# Refining a minibinder against Spiroplasma Cas2

The surface this binder covers on Cas2, a CRISPR-associated endoribonuclease from Spiroplasma, includes a helix rich in lysine and arginine, a neighboring patch of methionine and phenylalanine, and a loop near the end of the chain.

Target sequence: MRLFVFYDLPNTTKGENKEYTKFRRILIQNGFYMIQFSIYVKLCINYDQMLIYQKKIENFKPKKGDVRMIGITEKQYKDMKILVGSKTFQEENQNIDFILEL

Starting binder, an 88-residue minibinder: DVEAIERGRDFGFEMYRLAGTDDEAALIRMQRRLMQAWNDVMDIIDASERRPDPFSDADEELGYRTAKLHKAAHRKASARLRELEAAA

The binder met this surface with its second and third helices. Every structure here was modeled, so each effect on binding is a prediction rather than a measurement. All swaps were in the binder, and each variant was compared with the baseline, the best design up to that point.

## Trp38 to Asn, Met42 to Asp, Ile45 to Tyr, Tyr64 to Glu

This variant ranked far worse and could not be placed reliably on the target. Binder Trp38 had rested against Cas2 Tyr20, Arg24, Met34 and Phe37, with binder Met42 sharing the first two. Small polar replacements probably stripped away that packing, although no single swap could be blamed.

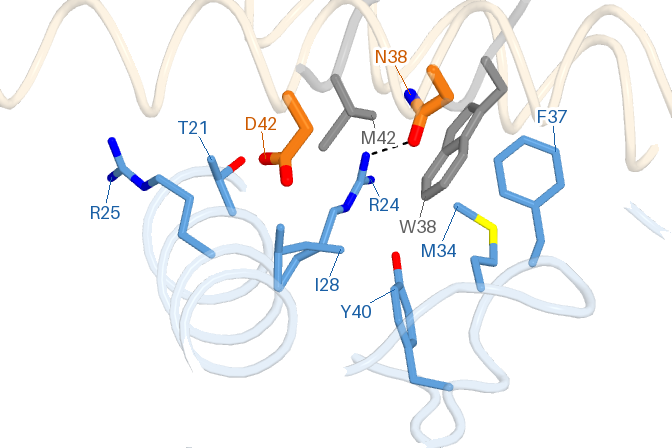
Trp38 to Asn and Met42 to Asp near target Arg24, Met34 and Phe37, with old side chains gray, new ones orange and target residues blue. Dashes in these pictures mark polar contacts in a single prediction; the text goes by what most predictions agree on, which may be fewer bonds.

## Trp38 to Phe, Asp43 to Gln, Glu60 to Tyr, Lys68 to His

A weaker binder was expected from these swaps. The smaller ring at position 38 no longer reached Cas2 Arg24, while positions 43 and 60 gave up salt bridges to Cas2 Arg24 and Lys18. Binder His68 preserved the lysine's contacts. The looser hold on target Arg24 may have mattered.

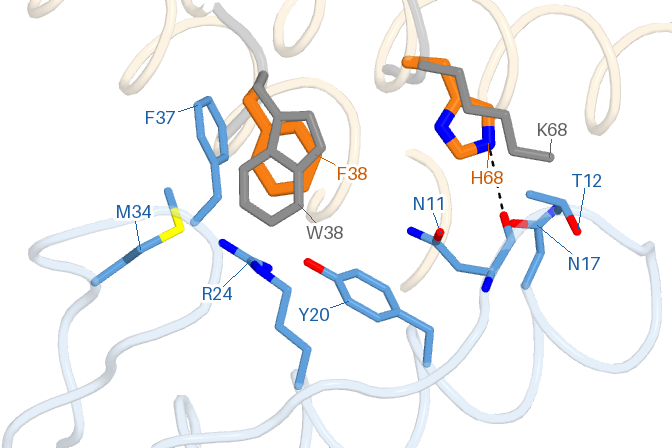
Trp38 to Phe and Lys68 to His, with target Asn11, Tyr20, Arg24, Met34 and Phe37.

## Asp46 to Leu

On its own, this swap ranked worse. Leucine still touched Cas2 Arg25 but lost the aspartate's salt bridge to it and the contact with Cas2 Thr21. Two hydrogen bonds elsewhere also disappeared. A negative charge seemed to suit this basic helix better than a hydrocarbon.

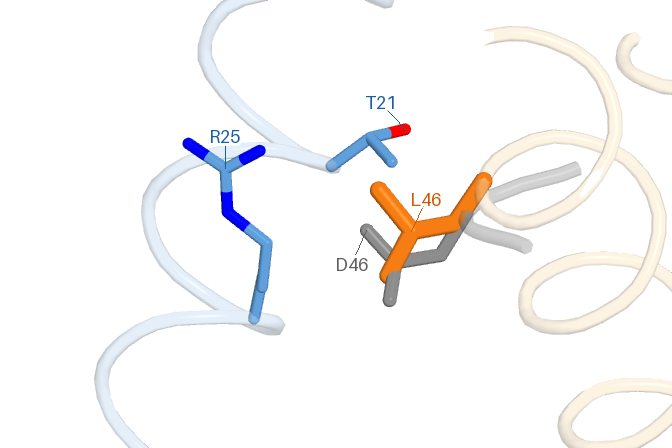
Asp46 to Leu beside target Thr21 and Arg25.

## Arg32 to Gln, Asn39 to Gln, Tyr64 to Phe

The trio ranked better and became the baseline. Binder Gln32 replaced a salt bridge to Cas2 Glu92 with a hydrogen bond. The longer amide at position 39 bonded to Cas2 Gln90 instead of Arg24, and binder Phe64 packed against Cas2 Thr21 where the tyrosine had made a hydrogen bond. Salt bridges to Cas2 Lys18 were lost, so those apparently were dispensable.

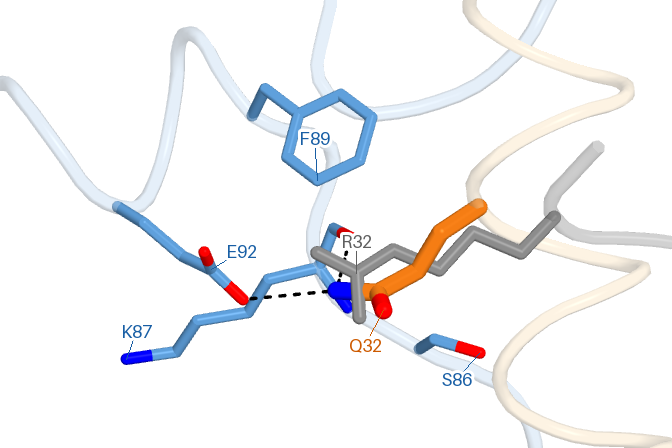
Arg32 to Gln among target Ser86, Lys87, Phe89 and Glu92.

## Gln32 to Arg

Restoring the arginine left the ranking about level, and glutamine stayed. The salt bridge to Cas2 Glu92 returned, and both side chains engaged Cas2 Phe89 and the Lys87 backbone. The previous gain therefore probably came from position 39, position 64 or both.

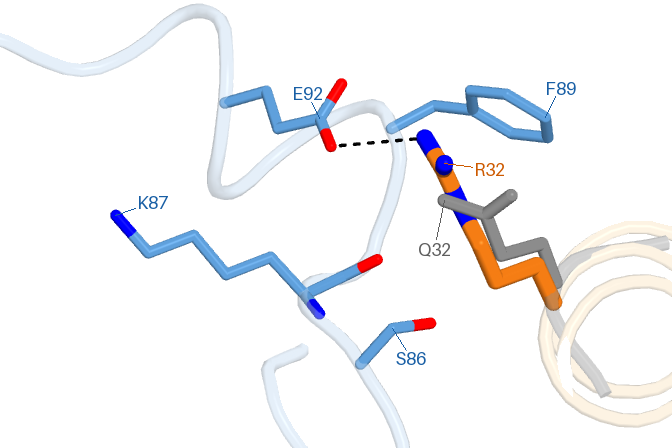
Gln32 to Arg with target Lys87, Phe89 and Glu92.

## Met35 to Phe, Trp38 to Tyr, Gln39 to Glu, Met42 to Tyr

The prediction was a much weaker binder, with no dependable placement. All four original side chains had packed against the target around Cas2 Tyr20, Met34 and Phe37. Rigid rings may have fitted poorly where flexible methionines had sat, but the reshaped position 38 or the added charge could also have been responsible.

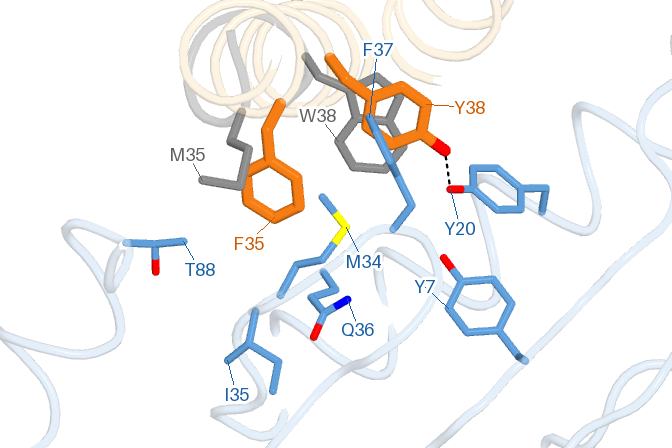
Met35 to Phe and Trp38 to Tyr near target Tyr20, Met34, Phe37 and Thr88.

## Gln32 to Lys, Gln36 to Tyr, Asp43 to Asn, Lys68 to Phe

This combination ranked worse. The binder shifted, and positions 32 and 36 let go of Cas2 Lys87, Phe89, Gln90 and Glu92. Binder Asn43 kept only a hydrogen bond to Cas2 Arg24. Salt bridges to Cas2 Lys18 returned, apparently without making up for these losses.

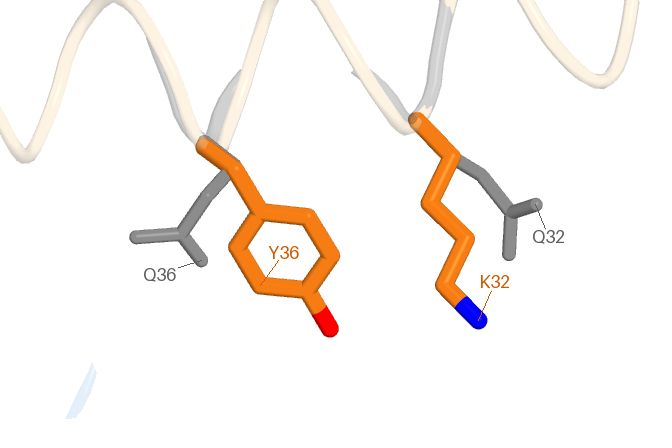
Gln32 to Lys and Gln36 to Tyr, with the old binder overlaid on the new pose and no target residue near enough to show.

## Gln39 to Met, Met42 to Trp, Glu49 to Trp, Lys71 to Tyr

These swaps ranked far worse, and the modeled complex was too uncertain to read. Methionine could not reproduce binder Gln39's hydrogen bond to Cas2 Gln90, and large rings may have crowded sites beside Cas2 Tyr20, Thr21 and Phe37.

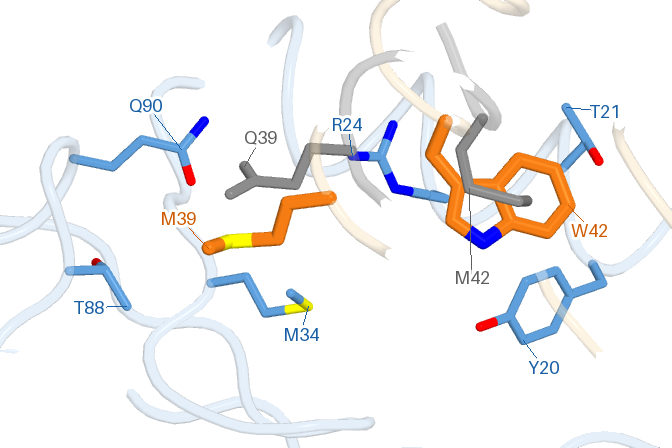
Met42 to Trp and Gln39 to Met, with target Tyr20, Arg24, Met34 and Gln90.

## Asp46 to Glu

Lengthening the acid made little difference to the ranking, so aspartate remained. The salt bridge moved from Cas2 Arg25 to Arg24, and binder Glu49 picked up the freed arginine. Set beside the leucine result, this suggested that charge mattered more than length here.

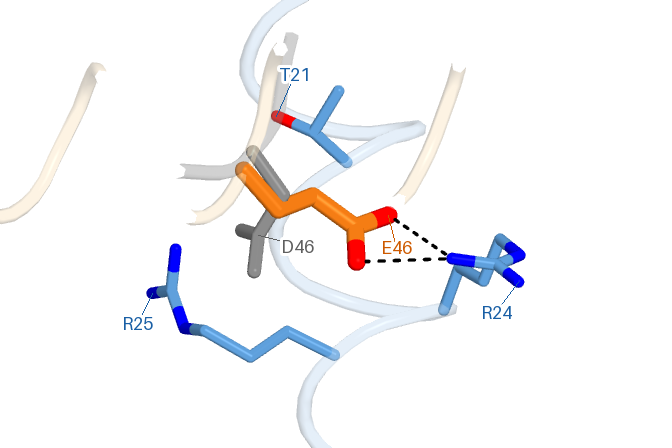
Asp46 to Glu beside target Thr21, Arg24 and Arg25.

## Gln32 to Asn, Gln39 to His, Lys68 to Met

This variant was expected to be a far weaker binder. Shorter binder Asn32 bonded to Cas2 Ser86 but lost Lys87, Phe89 and Glu92, while binder His39 turned from Cas2 Gln90 to Arg24. Position 68 had hardly been in contact. A poorer grip on the target's tail was a plausible cause.

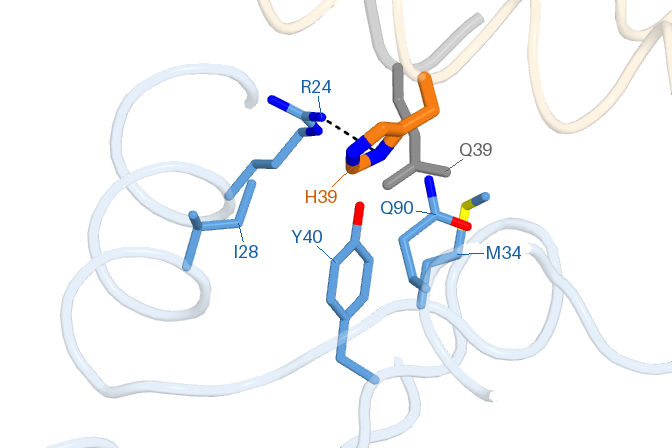
Gln39 to His with target Arg24, Met34 and Gln90.

## Glu49 to Tyr

The tyrosine ranked better and was carried forward. Glutamate had touched and hydrogen-bonded to Cas2 Thr21, whereas the ring lay across Cas2 Asn17, Lys18 and Thr21. Binder Gln39 and Asp46 also gained hydrogen bonds. Lysine and threonine offer nonpolar carbons as well as polar groups, and covering them probably helped.

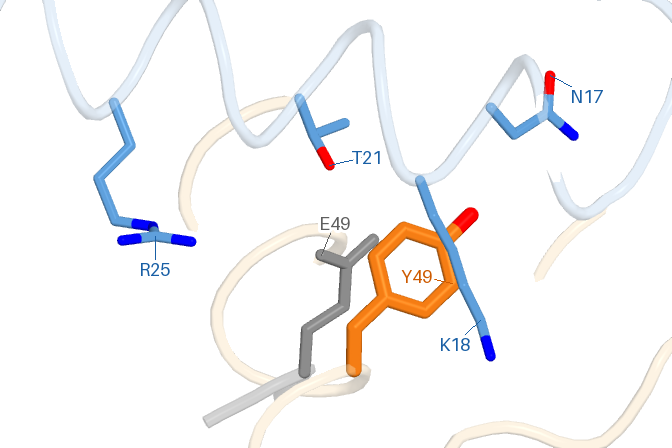
Glu49 to Tyr against target Asn17, Lys18, Thr21 and Arg25.

## Phe13 to Arg

The ranking hardly moved, and the baseline stood. Neither side chain at this position in the binder's first helix made lasting contact with the target.

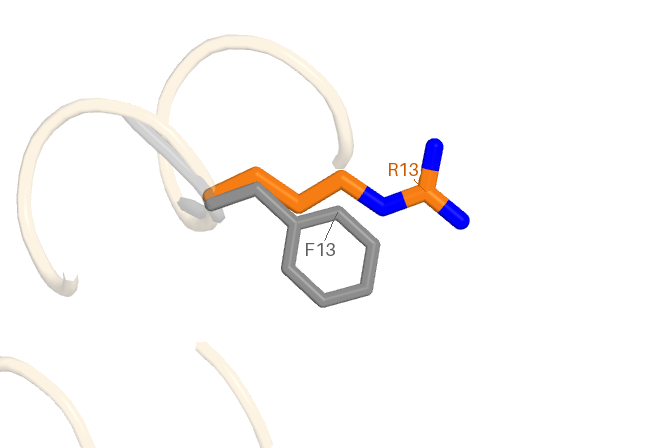
Phe13 to Arg, with no target residue close enough to appear.

## Phe13 to Arg, Gln31 to Met, Arg50 to Gln, Glu85 to Arg

Together these were predicted to give a stronger binder, and all four entered the baseline. Binder Met31 traded a hydrogen bond to Cas2 Ser86 for packing on Gly85. Binder Gln50 stayed against Cas2 Arg25 without the old positive charge, presumably easing repulsion. Binder Arg85 added a hydrogen bond to the Cas2 Leu83 backbone. Since position 13 had been neutral alone, the gain likely lay among the other three.

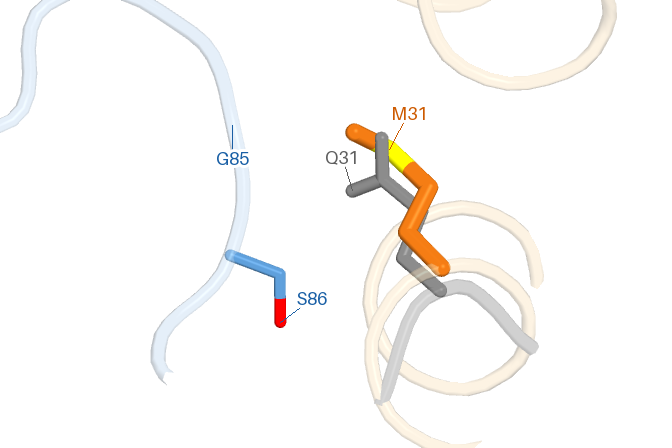
Gln31 to Met beside target Gly85 and Ser86.

## Ile45 to Val, Arg65 to Ala, Ala67 to Leu

This set ranked about even with the baseline and was not kept. Binder Ile45 had only grazed Cas2 Thr21, and none of the new side chains held on to the target.

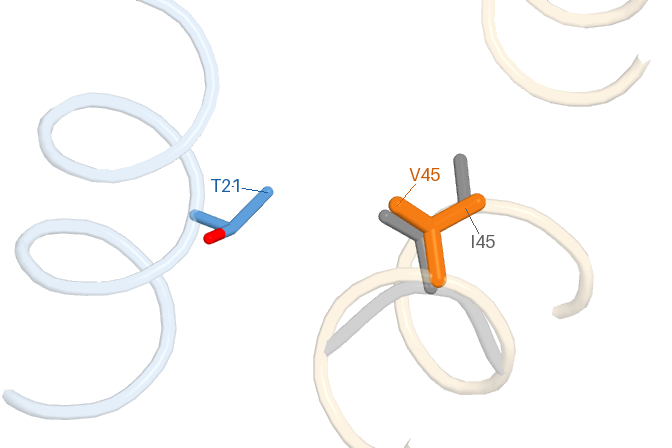
Ile45 to Val near target Thr21.

## Arg33 to Ile, Gln36 to Leu, Met42 to Asp

The ranking fell sharply. Binder Asp42 formed a salt bridge with Cas2 Arg24 but abandoned Tyr20. Binder Leu36 lost the packing on Cas2 Phe89 and the hydrogen bond to Gln90, and contacts with Cas2 Ser86 vanished too. The new charge pair seemingly could not offset these losses.

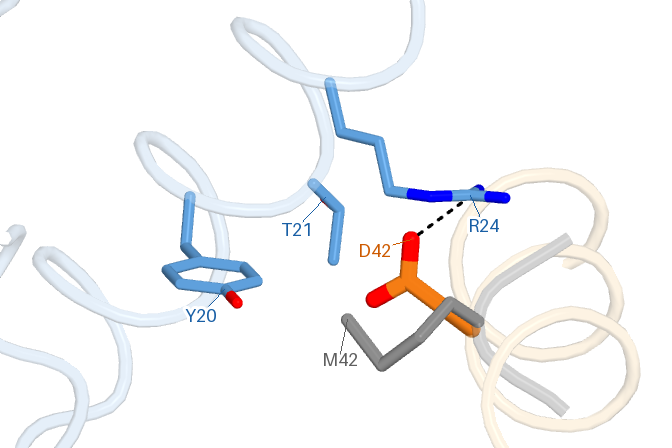
Met42 to Asp with target Tyr20, Thr21 and Arg24.

## Gln36 to Thr

Threonine was expected to make a weaker binder. It merely brushed Cas2 Phe89 and made no bond to Gln90, and binder Ile28 and Met35 lost their contacts with Cas2 Ser86. Glutamine's reach and amide tip both appeared useful.

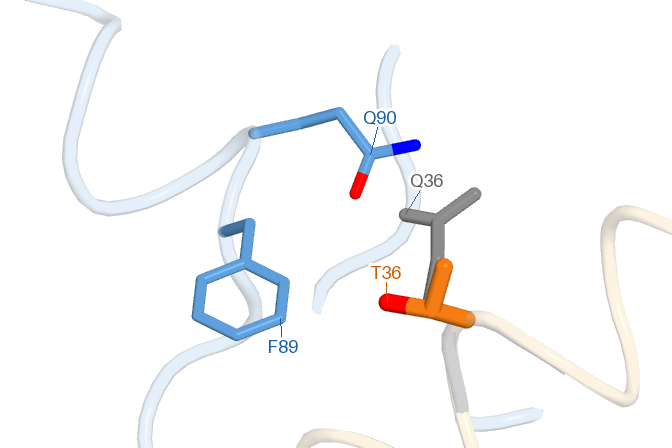
Gln36 to Thr near target Phe89 and Gln90.

## What the predictions favor

The best design carried Arg13, Met31, Gln32, Gln39, Tyr49, Gln50, Phe64 and Arg85. It ranked far better than the start, with a confidently modeled interface.

Final sequence: DVEAIERGRDFGREMYRLAGTDDEAALIRMMQRLMQAWQDVMDIIDASYQRPDPFSDADEELGFRTAKLHKAAHRKASARLRELRAAA

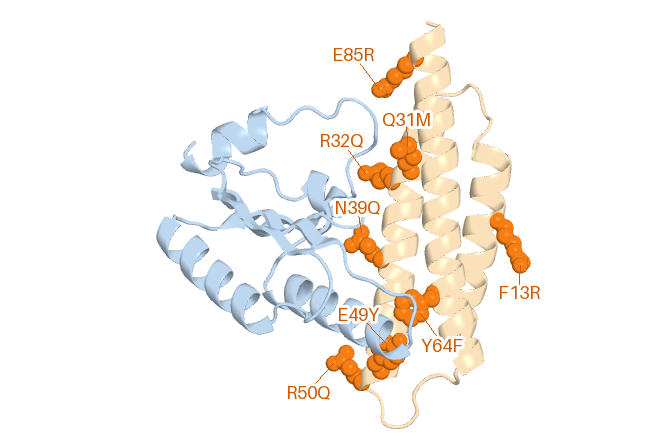
The final complex, with the target pale blue, the binder pale orange and side chains that differ from the start as orange spheres.

At the center, the predictions favor binder Met35, Trp38 and Met42 packed into the area around Cas2 Tyr20, Arg24, Met34 and Phe37. Every variant that changed them ranked worse, although always with other swaps present.

Toward the target's tail, they favor long polar side chains: glutamine or arginine at binder position 32, and glutamine at 36 and probably 39, reaching Cas2 Lys87, Phe89, Gln90 and Glu92.

Along the basic helix, they favor an acid at binder position 46, tyrosine at 49 and, less certainly, aspartate at 43 and a neutral residue at 50. The changes to avoid are shortening the side chains that reach the tail, giving up central packing for a charge, and making position 46 hydrophobic.